Target, a cupin domain-containing protein from Ideonella sp.: MSQATPAVIRFDPAPAAAPEIDHPRPERREVGDPERRTWVLYDNAAEGLATGIWECDPGQWKIEFGPREHEYFIVLDGLCRVHDAAGRVESFGPGQAVFLPPNFKGSFEVVERMRKHFVIVER

Starting binder, a nanobody: EVQLVESGGGLVQAGGSLRLSCVASGIKKSIFFMAWYRQPPGNERDWVATIMANSADEADSVKGRFTVSRDNAKNTLYLQMNSLEPEDTATYYCWDRFQQIWGQGTLVTVSS

The two are predicted to dock like this:
Amino acid sequence: MSQATPAVIRFDPAPAAAPEIDHPRPERREVGDPERRTWVLYDNAAEGLATGIWECDPGQWKIEFGPREHEYFIVLDGLCRVHDAAGRVESFGPGQAVFLPPNFKGSFEVVERMRKHFVIVER
Amino acid sequence: EVQLVESGGGLVQAGGSLRLSCVASGIKKSIFFMAWYRQPPGNERDWVATIMANSADEADSVKGRFTVSRDNAKNTLYLQMNSLEPEDTATYYCWDRFQQIWGQGTLVTVSS
């Protein structure tokens, strides 16, 4: 038989692969220099889509979404806050979901070391 | 500190080819969500191509002529541009989605 049909991809709480590790750029940092850990579990460049697992140590940095950038995430552990350009602040903990729309400008704050599952679309 | 540096731009006649490079430096282990954009004189930046860990795509306007690729050993993103047209004249920028950082750009001028 040829190659198997496409299979579902499990979001394993303990991924076997090493994550990609980065930090917010210095000019965007507001609090700390948090390590960010990303596991991209699936991507499709034709659809501009990537999805996976993300973890981050406590800290805060500026974020700016482009006109074609969309993100959905759900918090699995820890606590984050999203600050918008008008000074409004929303907190999200385990089980709570967030959608960051195109052109969003604000800050992302990790209050407690957190983990999220994310889907990003940029078309 | 992460930096993106584009190179390979220049003046080329219509029908010619160029290969652009974007070297990523700093704390970066692999290229897994990066893109090329271009800004024609007096216009907005337009998407040109995206490469992800396991996939790549180019904008319809350049598909078949431009190809995005990478060399992870060199932390370098490439854009191979063939069959260049005067309308391809622009400053070309690389973009890292997760670092949200632009390179400084490299100018491509296509003469008729």

The target site includes the stretch from Glu20 to Arg28, a strand bearing Thr38 and Val40, the segment from Asp43 to Ala50, and Ile120 with the acidic Glu69, Glu71 and Glu122. Numbering is sequential along each chain and follows no antibody scheme. All structures and outcomes here are computed predictions, and none comes from an assay.

Problem: Binder Ser30 in CDR1 hydrogen-bonds to target Glu20, and Asp57 in CDR2 rests on target Ala45 and Ala46. After Ser30Asp + Asp57Leu, does the nanobody bind more or less avidly?

Solution: Far less avidly, the prediction suggests, and no reliable pose emerges. Aspartate may be repelled by target Glu20, but either swap could be responsible. The starting design remains the current lead.

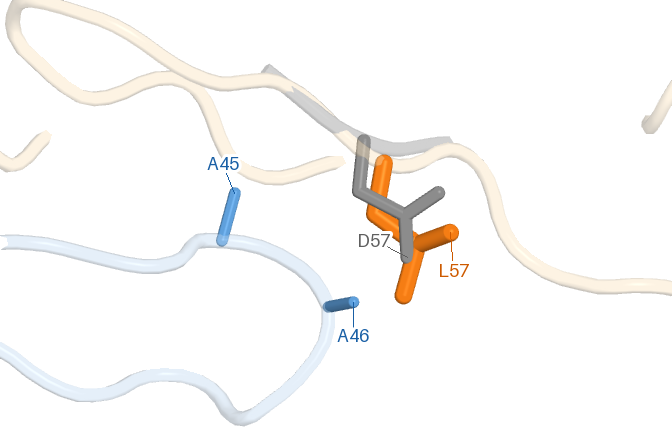
Asp57Leu beside target Ala45 and Ala46, with the old side chain gray, the new one orange and target residues blue. Each close-up shows one of several predicted models, with close polar atoms joined by dashes; the discussion ignores those that don't recur across predictions.

Problem: In CDR3, Arg97 touches target Ile120 and salt-bridges Glu69, while binder Gln100 hydrogen-bonds to target Arg25, Arg28 and Glu64. What's the likely effect of Arg97Gly + Gln100Arg?

Solution: Likely no real change in predicted binding, so the lead stands. Gly97 loses the salt bridge, but Arg100 pairs with target Glu69 and Glu71, so one arginine probably substitutes for the other.

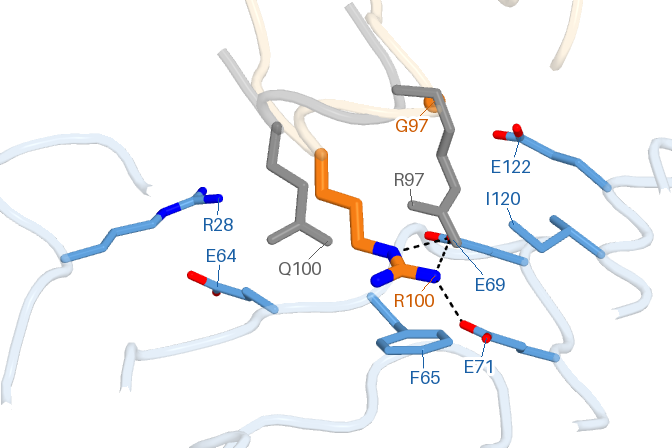
Arg97Gly + Gln100Arg near target Arg28, Glu69, Glu71 and Ile120.

Problem: Binder Ser30 bonds to target Glu20, and Ile101 in CDR3 lies against target Arg25. Will the target be bound less tightly after Ser30Tyr + Ile101Tyr?

Solution: No, about equally tightly as modelled, and neither swap is kept. Tyr30 bonds to target Glu20 through its backbone and Tyr101 still meets target Arg25, suggesting that the rings fit but add little.

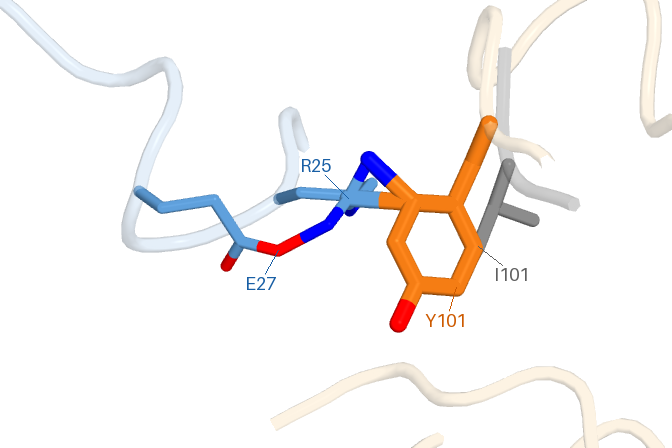
Ile101Tyr beside target Arg25 and Glu27.

Problem: Ser55 in CDR2 hydrogen-bonds to target Asp43 and the Ala45 backbone, while Phe98 in CDR3 only grazes the target. Should I expect Ser55Val + Phe98His to boost binding?

Solution: No, expect a steep decline, with no dependable pose. Valine lacks serine's bonding hydroxyl, a plausible cause, although His98 may contribute.

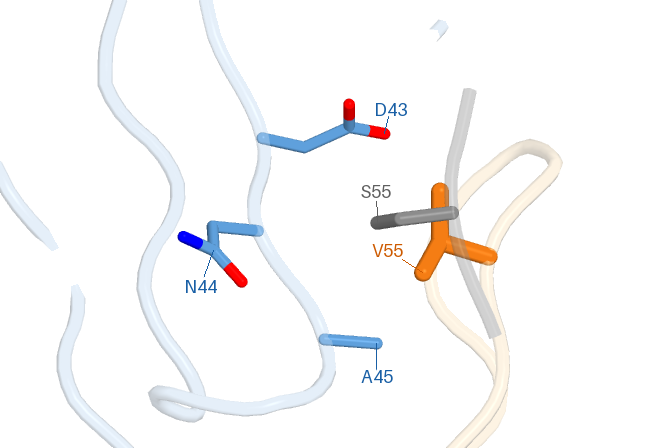
Ser55Val beside target Asp43, Asn44 and Ala45.

Problem: Met52 in CDR2 nestles against target Asp43, Ala45, Gly48 and Leu49, and binder Asp57 against target Ala45 and Ala46. After Met52Ala + Asp57Tyr, is binding more or less avid?

Solution: Much less avid, by prediction, and the binder cannot be placed reliably. Alanine may leave a gap where methionine fits, or tyrosine may crowd the target's alanines.

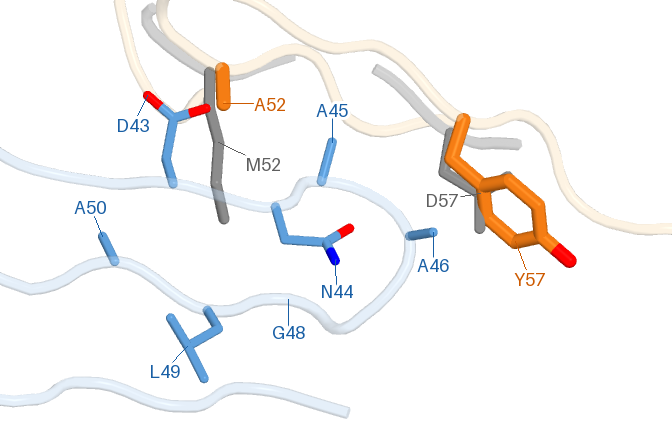
Met52Ala + Asp57Tyr near target Asp43, Ala45, Ala46 and Leu49.

Problem: Lys29 in CDR1 skims target Glu20 and Ile21, and Ala53 in CDR2 bonds through its backbone to target Asp43. What's the likely effect of Lys29Trp + Ala53Val?

Solution: A predicted gain, making this variant the current lead. Trp29 lies against target Asp22, while Val53 keeps the backbone bond and reaches target Glu20 and Val40. Binder Ser30 also gains a backbone bond to target Ile21. Closer packing from either swap could explain the gain.

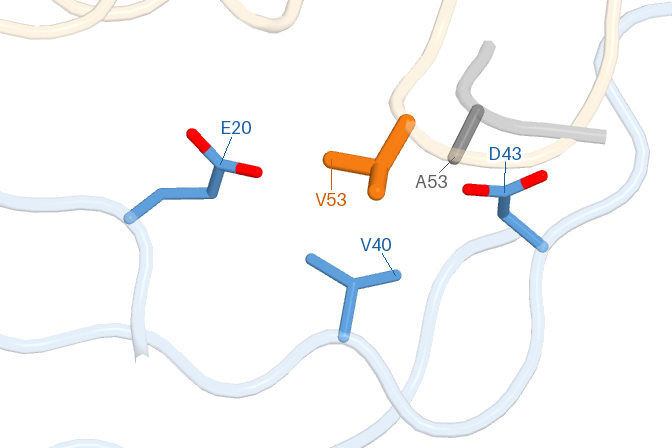
Ala53Val beside target Glu20, Val40 and Asp43.

Problem: Binder Ser55 bonds to target Asp43 and Ala45, and binder Gln100 to target Arg25, Arg28 and Glu64. Will the target be bound less tightly after Ser55Val + Gln100Arg?

Solution: Yes, far less tightly as computed, without a trustworthy pose. Suspicion falls on the lost hydroxyl again, though the earlier tolerance of Arg100 comes with Arg97 removed.

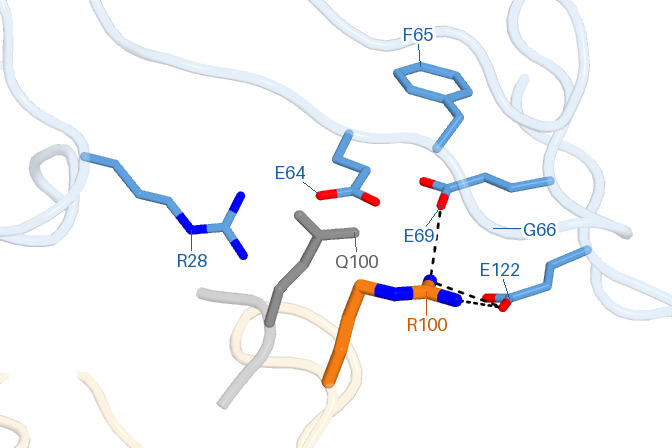
Gln100Arg near target Arg28, Glu64 and Glu69.

Problem: Ala56 in CDR2 hardly reaches target Ala45, while binder Arg97 salt-bridges target Glu69 and Glu122. Should I expect Ala56Glu + Arg97His to boost binding?

Solution: No, expect little change, so the lead stays. Glu56 remains peripheral, and His97 hydrogen-bonds to both target glutamates, perhaps offsetting the lost salt bridges.

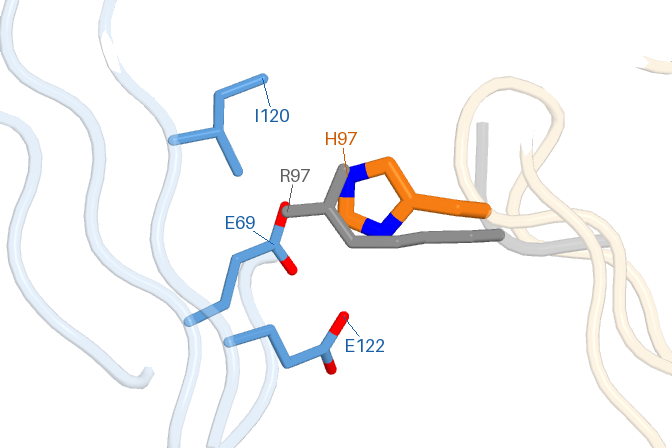
Arg97His beside target Glu69, Ile120 and Glu122.

Problem: Binder Ser30 bonds to target Glu20 and Ile21, and binder Ser55 to target Asp43 and Ala45. After Ser30Gly + Ser55Gly, does the nanobody bind more or less avidly?

Solution: Far less avidly, it seems from the model. The pose shifts and both glycines nearly lose contact. Missing hydroxyls and floppier loops are likely reasons.

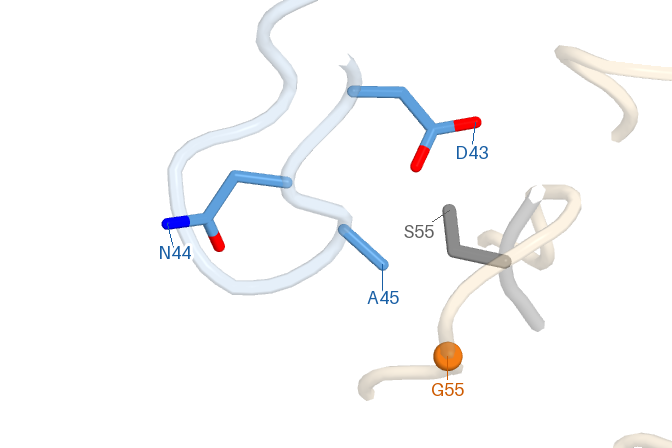
Ser55Gly beside target Asp43, Asn44 and Ala45.

Problem: In CDR1, Ser30 holds target Glu20 and Ile21, while binder Phe33 leans on target Ala50. What's the likely effect of Ser30Asp + Phe33Gly?

Solution: A large predicted loss. The binder moves, neither new residue keeps a stable contact, and Arg97 loses its salt bridge to target Glu69. Charge repulsion and the missing ring may both matter.

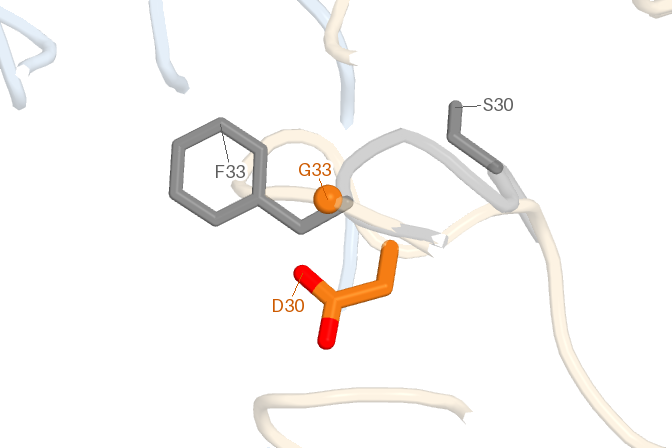
Ser30Asp + Phe33Gly, with the old binder overlaid on the new pose and no target residue near enough to draw.

Problem: Binder Trp29 rests on target Asp22, and binder Asp57 on target Ala45 and Ala46. Will the target be bound less tightly after Trp29Arg + Asp57Gly?

Solution: No, more tightly by prediction, and this becomes the current lead. Arg29 keeps the packing and adds a salt bridge to target Asp22. Gly57 makes little contact, while binder Thr50 now meets target Ala45 and binder Met52 reaches target Ala50. Both swaps make the binder more positive, which probably suits this acidic site.

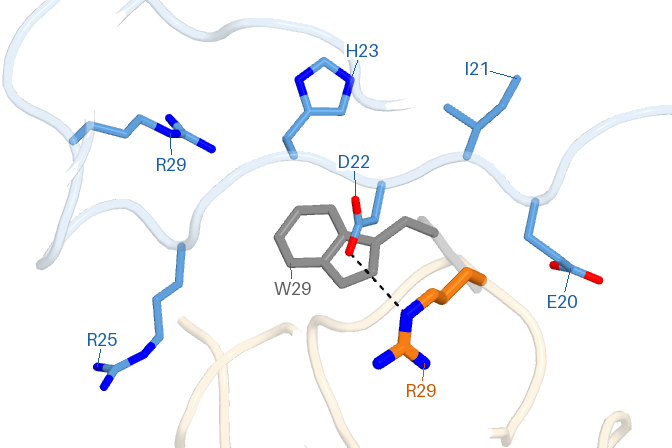
Trp29Arg near target Glu20, Ile21 and Asp22.

Problem: Binder Ser30 bonds to target Glu20, and binder Gly57 just brushes target Ala45 and Ala46. Should I expect Ser30Asp + Gly57Glu to boost binding?

Solution: No, expect a sharp decline. Glu57 contacts both alanines, but Asp30 sits close to the like charge of target Glu20, and binder Arg29 loses its salt bridge. Repulsion would fit every variant carrying Asp30.

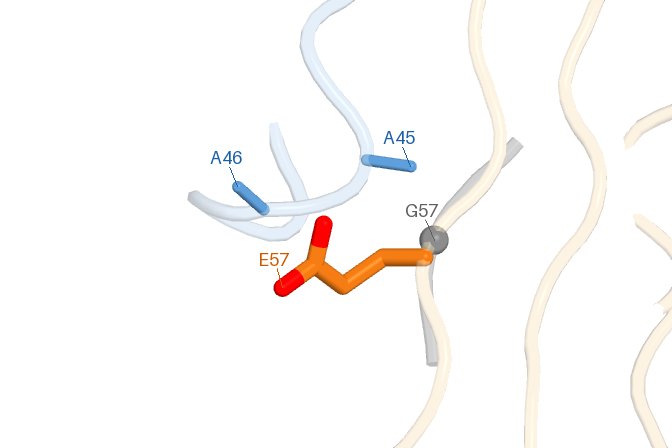
Gly57Glu beside target Ala45 and Ala46.

Problem: Binder Arg29 pairs with target Asp22, and binder Ser55 bonds to target Asp43 and Ala45. After Arg29Thr + Ser55Ala, is binding more or less avid?

Solution: Much less avid, as modelled. Thr29 bonds to the backbone of target Ile21 but forms no salt bridge, and of serine's bonds Ala55 retains only the backbone one to target Asp43. Either loss could account for the drop.

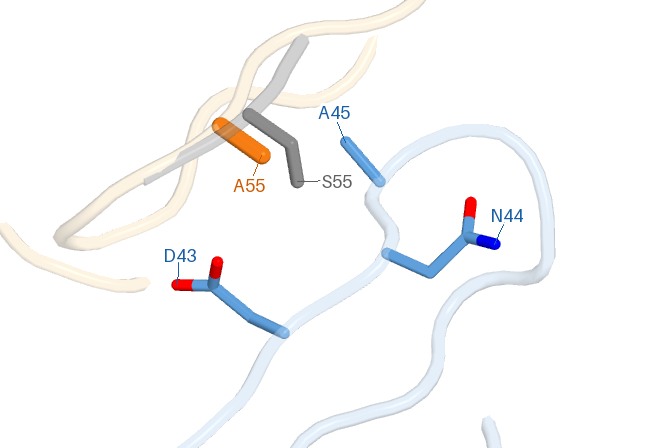
Ser55Ala beside target Asp43, Asn44 and Ala45.

Problem: Binder Ser30 bonds to target Glu20, and the backbone of Asn54 in CDR2 to target Asp43. What's the likely effect of Ser30Tyr + Asn54His?

Solution: No real change is predicted, and the lead holds. Tyr30 trades hydrogen bonds for packing on target Glu20, while His54 adds packing and a bond to the backbone of target Val40. Gains and losses may cancel.

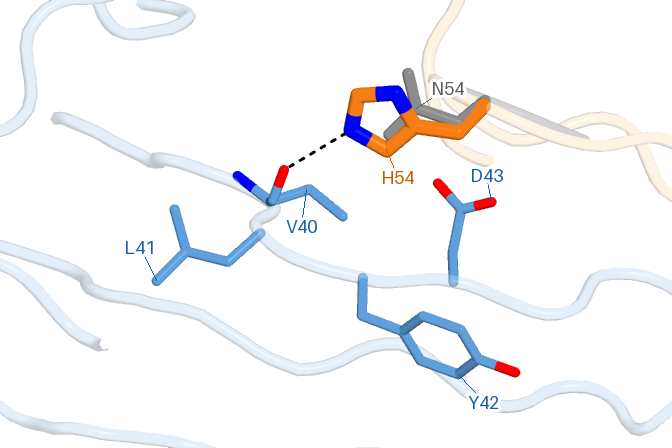
Asn54His near target Val40 and Asp43.

Problem: Thr50 in CDR2 touches target Ala45, and binder Ile101 touches target Arg25. Will the target be bound less tightly after Thr50Ile + Ile101Pro?

Solution: Yes, far less tightly by prediction. Both contacts fade, and binder Gln100 loses its backbone bond to target Arg25. Proline may distort CDR3, though Ile50 could also fit poorly.

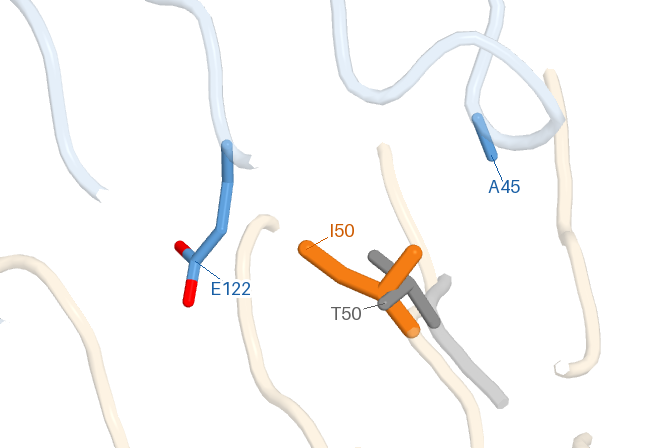
Thr50Ile near target Ala45 and Glu122.

Problem: Binder Gly57 scarcely meets target Ala45 and Ala46, while binder Ile101 sits against target Arg25. Should I expect Gly57Ile + Ile101Leu to boost binding?

Solution: No, expect a decline. Leu101 preserves its contact and Ile57 presses on both alanines, but binder Thr50 and Met52 lose target Ala45 and Ala50, respectively. Bulk at position 57 may displace neighbouring packing.

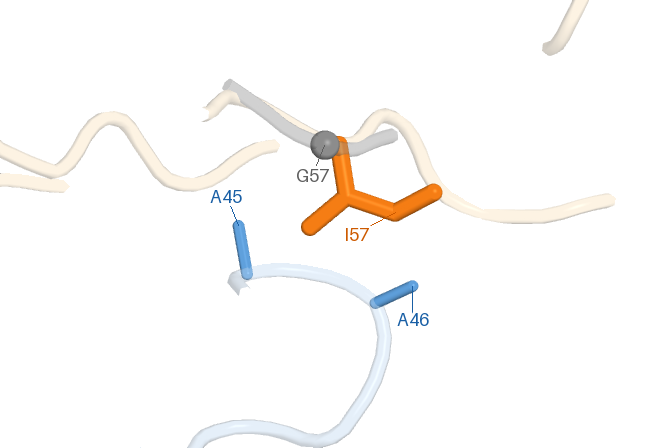
Gly57Ile beside target Ala45 and Ala46.

Problem: The current lead still has Gly57 near target Ala45 and Ala46, and its Ile101 on target Arg25. After Gly57Pro + Ile101Gly, does it bind more or less avidly?

Solution: Far less avidly, the prediction suggests. No reliable pose shows why, but proline could strain CDR2, and glycine removes a packing side chain.

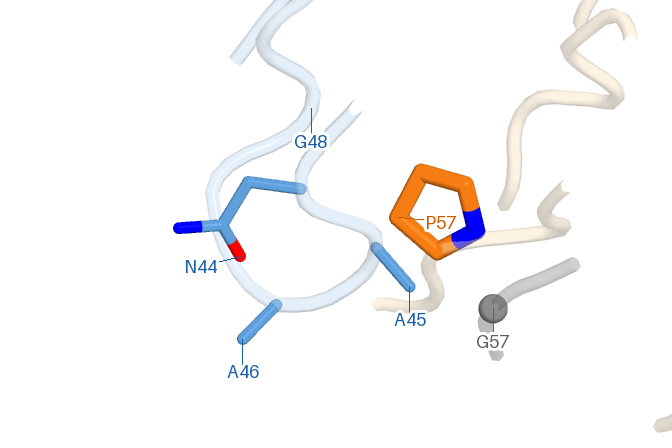
Gly57Pro near target Asn44, Ala45, Ala46 and Gly48.

Problem: Binder Ser30 bonds to target Glu20, and Phe32 in CDR1 covers target Glu20 and Val40. What's the likely effect of Ser30Lys + Phe32Leu?

Solution: Likely a gain in computed binding, and both swaps are kept. Lys30 retains the backbone bond and lies along target Glu20, Leu32 meets target Glu20 and Thr38, and binder Arg29 extends onto target Glu20 and Ile21. Lysine's charge may help even without a salt bridge, or the smaller leucine may let CDR1 settle.

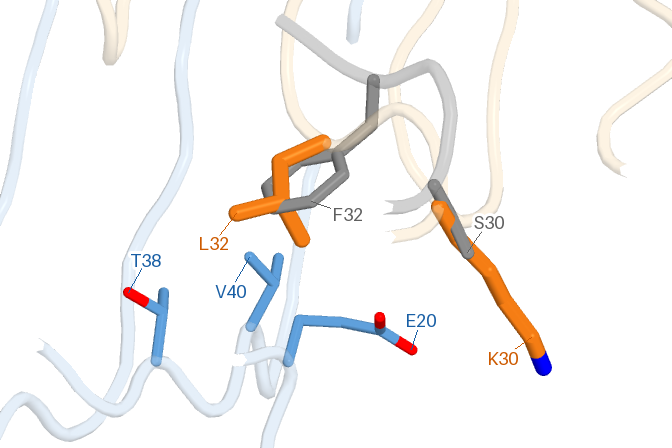
Ser30Lys + Phe32Leu beside target Glu20, Thr38 and Val40.

This last variant is the best overall, with predicted binding far better than the start and a confidently modelled interface. It carries Lys29Arg + Ser30Lys + Phe32Leu + Ala53Val + Asp57Gly.

Final binder: EVQLVESGGGLVQAGGSLRLSCVASGIKRKILFMAWYRQPPGNERDWVATIMVNSAGEADSVKGRFTVSRDNAKNTLYLQMNSLEPEDTATYYCWDRFQQIWGQGTLVTVSS

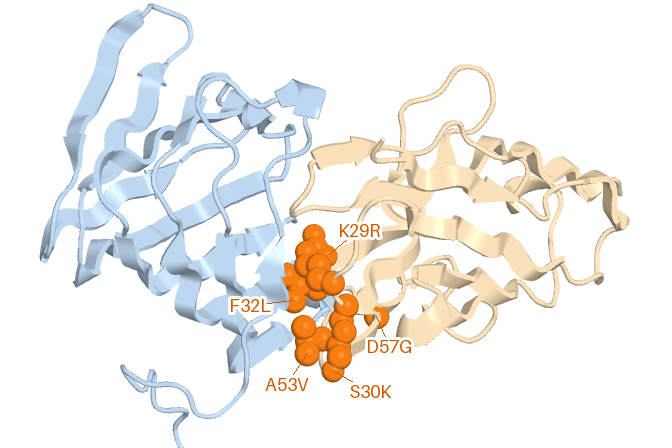
The final complex, with the target pale blue, the binder pale orange and side chains that differ from the start as orange spheres.

The predictions favor a binder that meets this target's acids with positive charge and hydrogen bonds, although paired swaps leave each residue's share uncertain. In CDR1, that means Arg29 against target Asp22, with Lys30 and Leu32 around target Glu20. In CDR2, they favor hydrophobic Met52 and Val53 for packing, the small hydroxyl side chain of Ser55 at target Asp43 and Ala45, and glycine at position 57. In CDR3, they favor a cation or hydrogen-bond donor facing target Glu69, as Arg97 provides, along with backbone bonds from binder Gln99 and Gln100 to target Arg25 and a sizeable side chain at 101 to rest on it.

The changes to avoid, judging from the variants predicted to bind worse, are an acid at binder position 30, loss of the Ser55 hydroxyl, stripping the side chains of Phe33 or Met52, bulk or proline at 57, and proline or glycine at 101.